Scientist: The site is a stretch of aromatic and aliphatic side chains with charged groups around it. How does a small helical binder cover that greasy surface while accommodating its polar neighbours? The target is the C-terminal domain-containing T6SS immunity protein Tdi1 from Brucella cytisi.

Target sequence: MVRCWEKYGIGTVLEGFFQFVDPIKYSDVCETIFTGDSEFKPERSHIVGLSAFGNLLVWNEDYNIISIDLVSLRTFGPTLTKGEEGPEKNLALIGGLAVVDRPSFDEHDSDGKALFKPAVQSLGRLKLDQIYGFVPILALGGNRSVDHLKIVSAPEHLLILAQIGPVSLLDRTTPYGHKARDIGGYPR

Starting minibinder, our first template: SPYFSEDQIMMFLMLLMYIGLYGLISLDELEEYLDAIEDYAEEYGIDNEDIRELIEEIREMVEERR

Predicted starting complex, target first:
Amino acid sequence: MVRCWEKYGIGTVLEGFFQFVDPIKYSDVCETIFTGDSEFKPERSHIVGLSAFGNLLVWNEDYNIISIDLVSLRTFGPTLTKGEEGPEKNLALIGGLAVVDRPSFDEHDSDGKALFKPAVQSLGRLKLDQIYGFVPILALGGNRSVDHLKIVSAPEHLLILAQIGPVSLLDRTTPYGHKARDIGGYPR
Amino acid sequence: SPYFSEDQIMMFLMLLMYIGLYGLISLDELEEYLDAIEDYAEEYGIDNEDIRELIEEIREMVEERR
């Protein structure tokens, strides 16, 4: 235990591209996203990791890994459907975390250029419970550029983003991710 | 060839330890993941001391809680 934690650490990994967090600090974010949802119970959903820009890695006790992009308010839902079994379950579960080191986990500016490396160079490395947040937030007229990123408190900033909601659940079986529904107690 | 690097496997094991310590996964399900990772490592010839050590630590946590 100790040796592995010292090597990989609880907190930031991949030079701050990802971090493991204390889910208790993010329980209000989970409540804001999931309260009233027909499938995803807030009390069974736990934010256990964050991208550098606040993409959420959620462990749900019923559905396993759910990745949520709070910047765009979108998710493709869990990596497994309820009741899935066999060898594909094992690969899909491992694969659900494996995306955290891929370019698609990065954030991009308005020209499609990746923002993580410029953010580190401009603002420095993240500490535990910090993210690069757009200030002002995009919903209030902020711009997708490194010049508008700041190091912010993750629990506070993510709660603001979650309150803009709802998060759209997208259908991963379609080429462009057709919206299936809103997550939470929102009427359809 | 393997679908996952040793670093990706380590990150998944750290996730499992984390959710295990917080009681967010059943002990039976946790052991299923550990078995799957060991089977994967055997199939692809992955021989990594840190992976073996973390799997053993998680199994010890499971045994303590049963």

Colleague: The structures and binding effects here are all calculated, and would need experiments to confirm them.

Scientist: The first trial is M11V. In helix 1, binder Met11 lies against target Phe18 and Val100.

Colleague: Predicted affinity is essentially unchanged. Valine keeps those partners and adds target Leu14 and Phe20, so a smaller hydrophobe seems adequate.

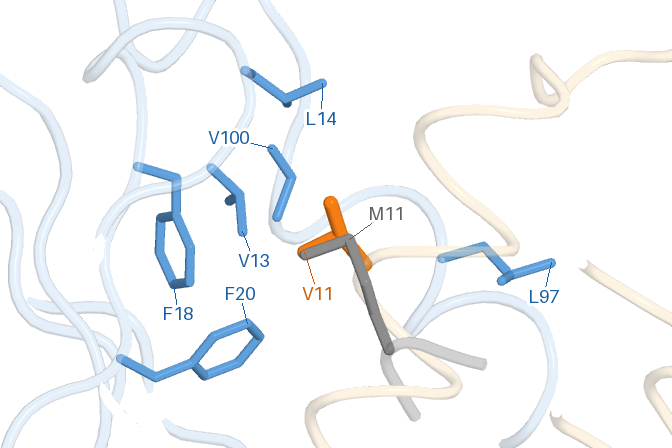
M11V near target Phe18, Phe20 and Val100, with the old side chain gray, the new one orange and target residues blue. Dashes in these pictures mark polar contacts in a single prediction; the text goes by what most predictions agree on, which may be fewer bonds.

Scientist: What about D50E? Binder Asp50, in helix 3, forms salt bridges with target Arg3 and Lys7.

Colleague: Computed binding holds steady. Glutamate retains only the Arg3 bridge, suggesting that the Lys7 pairing matters little here.

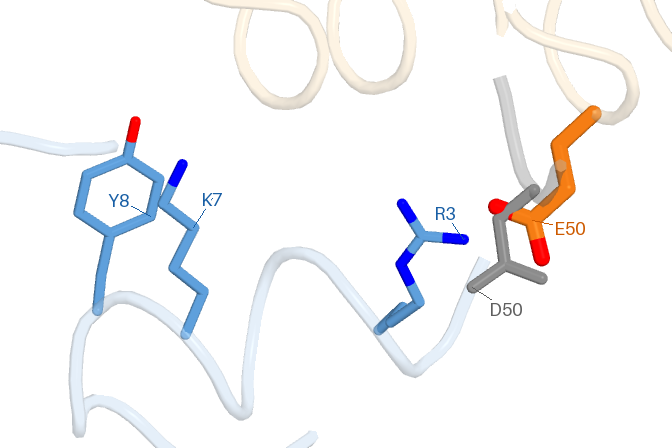
D50E with target Arg3, Lys7 and Tyr8.

Scientist: Consider M11S, I19M and Y33F. Binder Met11 touches target Phe18 and Val100. Binder Ile19 and Tyr33 both meet target Trp59, and Tyr33, in helix 2, also touches Leu93 and hydrogen-bonds to Asn64.

Colleague: Predicted affinity falls sharply, and no reliable binding arrangement emerges. Lost hydrophobic contact or the missing hydroxyl could contribute, but the mutations cannot be separated.

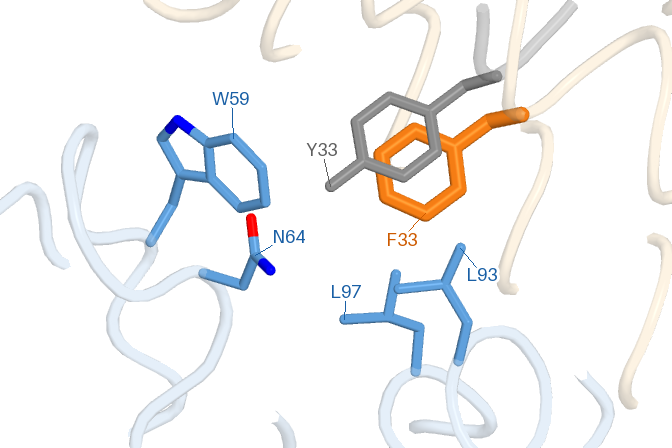
Y33F with target Trp59, Asn64 and Leu93.

Scientist: And F4P, M11F and E29K? The binder's loop residue Phe4 rests on target Leu91, Ile94, Gly95 and Ala98. Binder Met11 has the same partners, and Glu29 grazes target Asn64.

Colleague: Computed binding goes up, and all three enter the template. Binder Phe11 spreads across target Phe18, Phe20, Leu57, Leu97 and Val100, while Pro4 keeps just Ile94 and Lys29 stays peripheral. The ring may fill this hydrophobic patch better, though its contribution is not isolated.

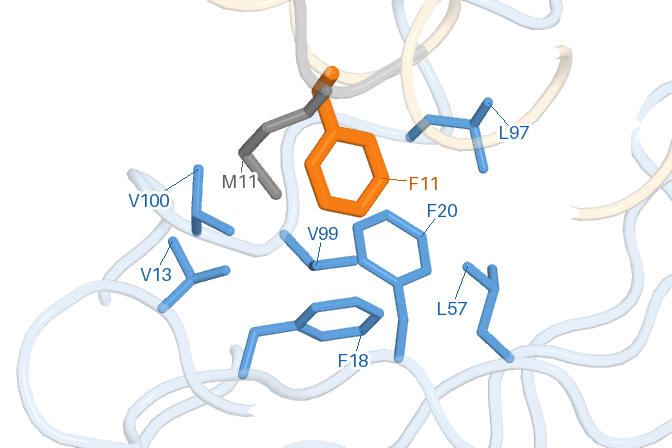
M11F among target Phe18, Phe20, Leu57, Leu97 and Val100.

Scientist: Next come I9L, L15V and I25W. Binder Ile9 has no consistent partner, Leu15 meets target Phe20, Val48, Leu57, Ile65 and Leu97, and Ile25 leans on target Trp59.

Colleague: The calculation shows no real preference. Binder Leu9 stays unengaged and Val15 retains only target Phe20. Binder Trp25 keeps target Trp59 and adds Glu61, including a backbone hydrogen bond. Gains and losses may cancel.

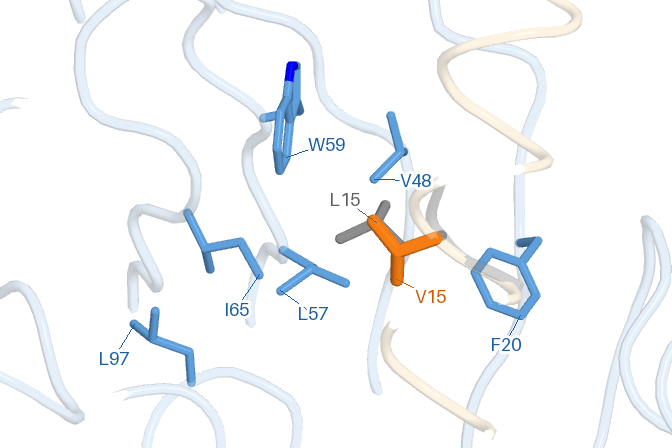
L15V with target Phe20, Val48, Leu57 and Ile65.

Scientist: How about Q8N, M14F and I19G? Binder Gln8 touches target Ala98, Met14 touches target Tyr8 and Phe20, and Ile19 touches target Trp59.

Colleague: This set is strongly disfavored by the calculation, which cannot place the binder with confidence. Glycine removes a side chain and can destabilize a helix, while phenylalanine might crowd its neighbours. Both heavily disfavored sets replace binder Ile19, which is suggestive but not proof.

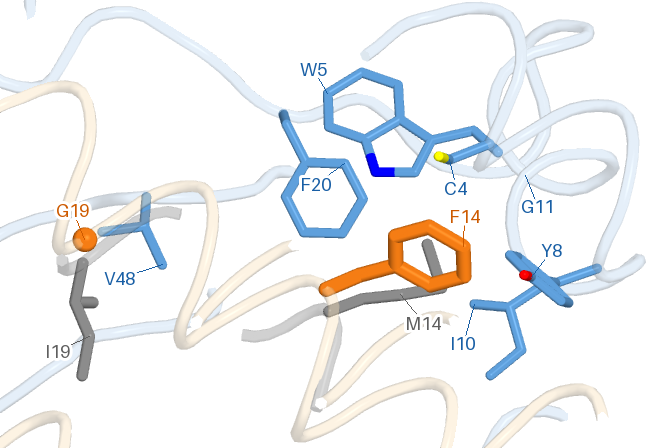
M14F and I19G near target Trp5, Tyr8, Phe20 and Val48.

Scientist: Take Y22L alone. Binder Tyr22, at the end of helix 1, contacts target Asp22 and Pro23.

Colleague: Predicted affinity increases, so the template takes Leu22. It keeps target Pro23 and leaves Asp22, while binder Ile19 gains target Val48. A smaller nonpolar side chain may let this end of the helix settle better.

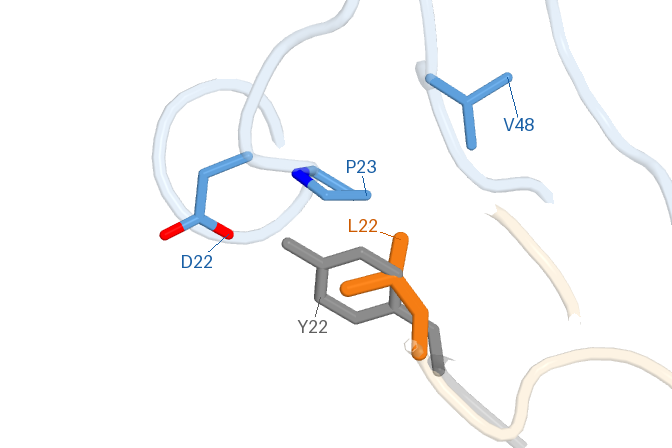
Y22L beside target Asp22, Pro23 and Val48.

Scientist: Then D7E, L15T and Y33M. Binder Asp7 lacks a regular partner, and Leu15 touches target Phe20, Leu57 and Ile65. Binder Tyr33 meets target Trp59 and Leu93 and hydrogen-bonds to Asn64.

Colleague: Together they are expected to help, and they join the template. Binder Glu7 bridges to target Arg102, plausibly thanks to its extra reach. Binder Thr15 keeps only target Leu57, and Met33 lies against target Trp59, Asn64 and Leu93 without the hydrogen bond. No single mutation can take the credit.

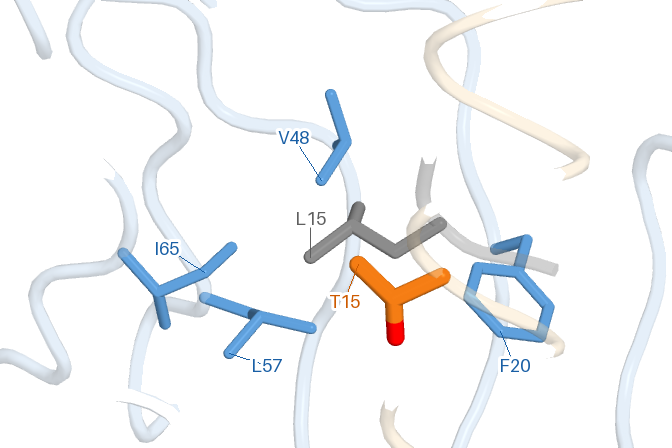
L15T with target Phe20, Val48, Leu57 and Ile65.

Scientist: What happens with E7S, I9L and F12P? Binder Glu7 pairs with target Arg102, Ile9 brushes target Leu97, and Phe12 sits against target Ile65, Gly96 and Leu97.

Colleague: Computed binding goes down, so the template stays. The binder shifts and the salt bridge disappears. Its Pro12 meets target Ile94, Leu97 and Ala98, while Leu9 skims Ile94. Losing the ring and the charge, or distorting the helix with proline, could be responsible.

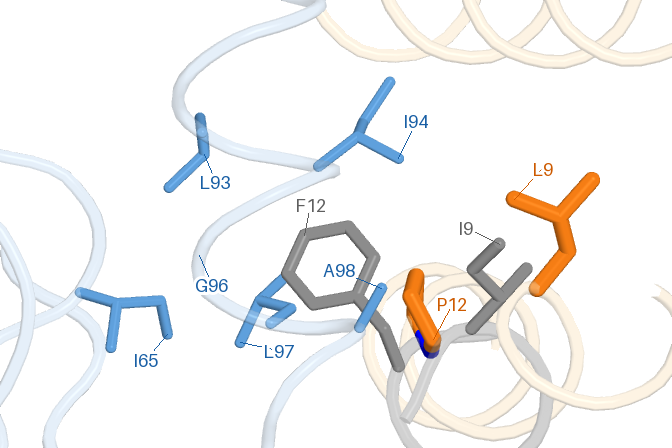
F12P and I9L near target Ile65, Ile94, Gly96 and Leu97.

Scientist: And M17R, where binder Met17 touches target Tyr8?

Colleague: Predicted affinity stays about level. Arginine contacts target Glu6 and hydrogen-bonds to the Trp5 backbone, perhaps trading nonpolar contact for comparable polar contact.

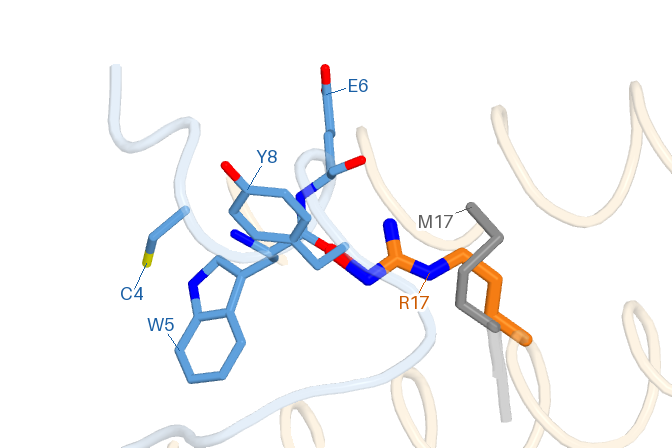
M17R with target Trp5, Glu6 and Tyr8.

Scientist: Suppose we combine F11L, M17F and L22T. Binder Phe11 contacts target Phe18, Leu57, Val100 and Phe105, Met17 contacts target Tyr8, and Leu22 contacts target Trp5 and Pro23.

Colleague: There is little change in computed binding. Binder Leu11 keeps target Phe18 and Val100, Phe17 only grazes target Trp5 and Tyr8, and Thr22 disengages. Contacts gained elsewhere may compensate, but a ring at binder position 11 appears optional.

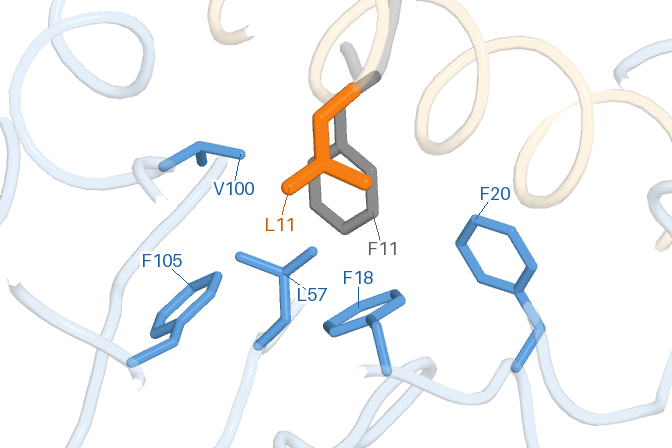
F11L among target Phe18, Leu57, Val100 and Phe105.

Scientist: What of Y18L, L21N and R65E? Binder Tyr18 touches target Trp5, Gly9, Phe20, Val21 and Val48, and hydrogen-bonds to the Val21 backbone. Binder Leu21 meets target Trp5, while Arg65 has no stable contact.

Colleague: The result is a tie in predicted affinity. Binder Leu18 retains only target Phe20, Asn21 hardly reaches target Trp5, and Glu65 stays free. The contacts do not explain why so much loss is tolerated.

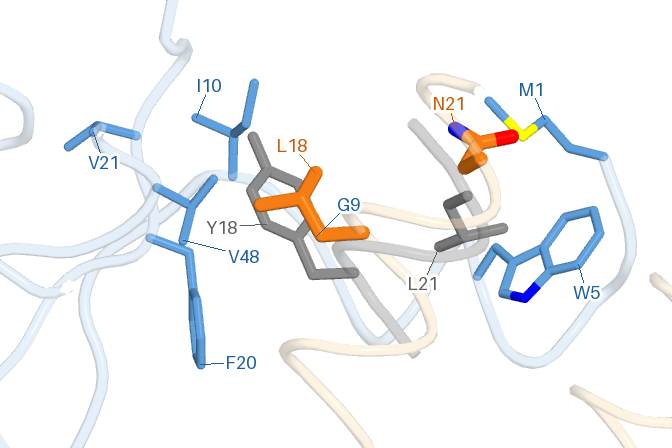
Y18L and L21N near target Trp5, Phe20, Val21 and Val48.

Scientist: Now L24E, L54V and E57D. The binder's loop residue Leu24 touches target His46, and its backbone hydrogen-bonds to Trp59. Binder Leu54 meets target Tyr8, and Glu57 pairs with target Lys7.

Colleague: Predicted affinity decreases. Those contacts survive, and new hydrogen bonds link binder Glu24 to target His46 and binder Asp57 to target Tyr8. However, Glu24 sits close to target Glu61, so repulsion may outweigh the gains, though the other mutations could contribute.

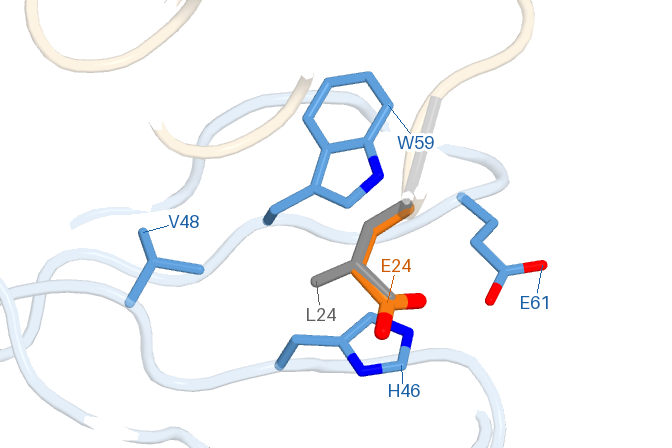
L24E with target His46, Trp59 and Glu61.

Scientist: How does Q8M fare? Binder Gln8 hydrogen-bonds to the backbone of target Leu97 and touches Asp101.

Colleague: Computed binding scarcely moves. Methionine merely brushes target Leu97, so that hydrogen bond seems dispensable, perhaps because water competes for it.

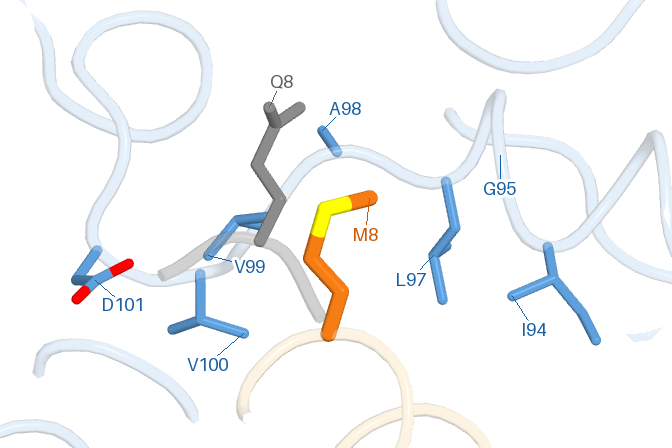
Q8M near target Leu97 and Asp101.

Scientist: And Q8H with E53S and L54W? Binder Gln8 has those same contacts, Glu53 grazes target Lys7, and Leu54 touches target Tyr8.

Colleague: They are expected neither to help nor to hurt. Binder His8 hydrogen-bonds to target Asp101, Ser53 skims target Cys4, and Trp54 covers target Cys4, Trp5 and Tyr8. Binder Glu7 loses its bridge to target Arg102, possibly offsetting these additions.

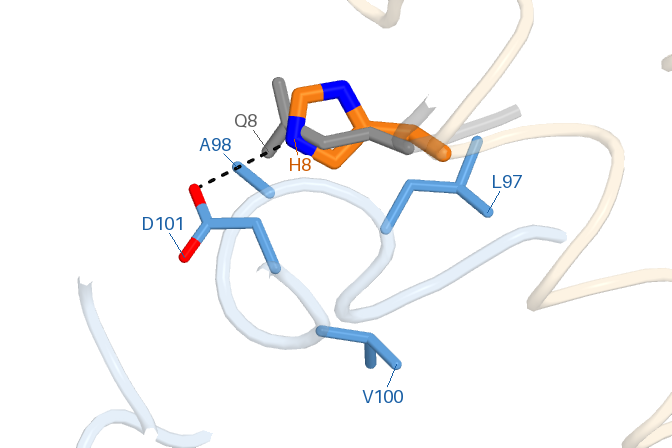
Q8H with target Leu97, Ala98 and Asp101.

Scientist: Consider F12R, I25R and E57R. Binder Phe12 meets target Ile65, Gly96 and Leu97, Ile25 meets target Trp59, and Glu57 pairs with target Lys7.

Colleague: The combination is disfavored by the calculation, and the binder moves. Its Arg12 bridges to target Asp101 but leaves Ile65. Binder Arg25 leaves target Trp59 and nears the like-charged Arg44, while Arg57 trades its salt bridge for contact with target Val2. Lost packing and repulsion probably outweigh the new pairing.

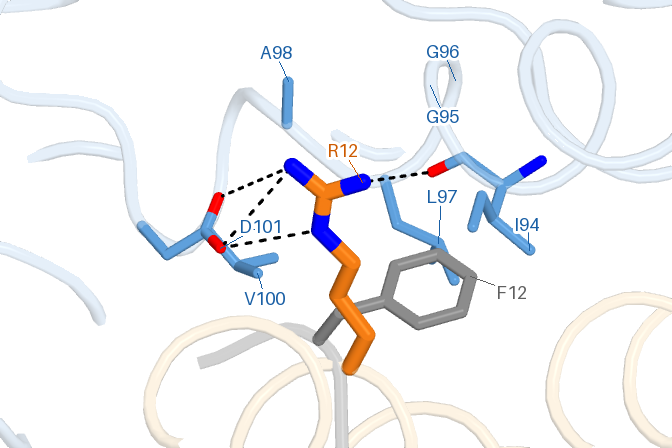
F12R near target Ile94, Leu97, Ala98 and Asp101.

Scientist: What about Y18W? Binder Tyr18 lies among target Trp5, Gly9, Phe20, Val21 and Val48, hydrogen-bonded to the Val21 backbone.

Colleague: Predicted affinity is much the same. Tryptophan keeps most partners, reaches target Ile10 and adds a hydrogen bond to the Val48 backbone. As with leucine, this position seems tolerant of size changes.

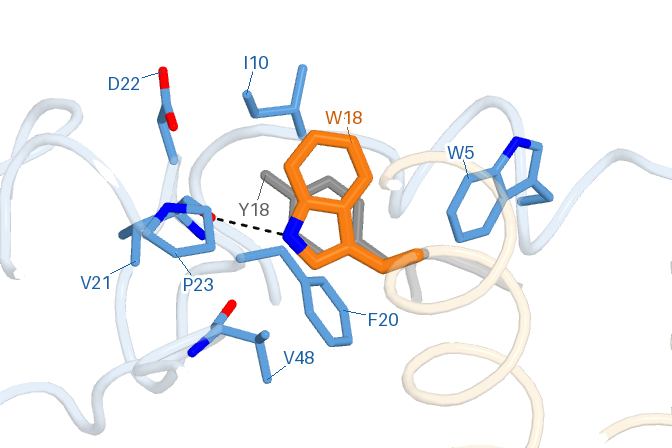
Y18W among target Trp5, Ile10, Phe20, Val21 and Val48.

Scientist: Which design comes out best overall?

Colleague: The template carrying F4P, D7E, M11F, L15T, Y22L, E29K and Y33M. Its computed binding is far above that of the start, and its interface is predicted with confidence.

Final sequence: SPYPSEEQIMFFLMTLMYIGLLGLISLDKLEEMLDAIEDYAEEYGIDNEDIRELIEEIREMVEERR

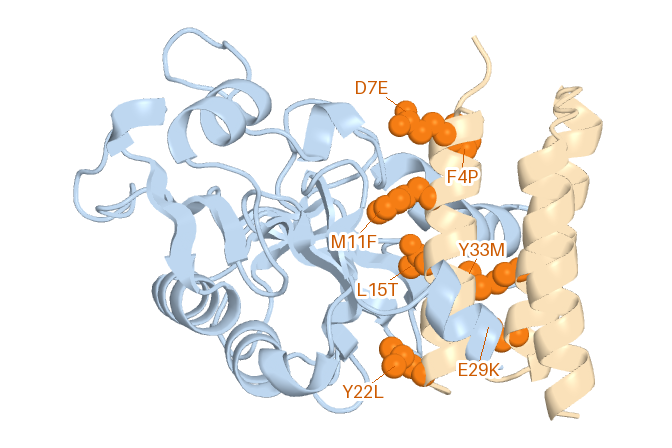
The whole final complex, with the target pale blue, the binder pale orange and side chains that differ from the start as orange spheres.

Scientist: So what does this target want from a binder?

Colleague: The predictions favor a largely hydrophobic face on helix 1. That means a nonpolar residue at binder position 11 against target Phe18 and Val100, Phe12 against target Ile65 and Leu97, and Ile19 against target Val48 and Trp59. Leucine is preferred to tyrosine at binder position 22, beside target Pro23, the only gain traced to one mutation.

Binder Ile25 and Met33 also cover target Trp59, which hydrogen-bonds to the backbone of binder Leu24. Around the edge, binder Glu7, Glu32 and Glu57 complement target Arg102, Lys89 and Lys7. Binder position 15 accepts a small side chain, and positions 8, 17 and 18 tolerate variety.

Judging from combined mutations, the predictions argue against proline or arginine at binder position 12, replacing binder Ile19, and putting like charges beside target Glu61 or Arg44. Extra contacts alone do not reliably raise predicted affinity.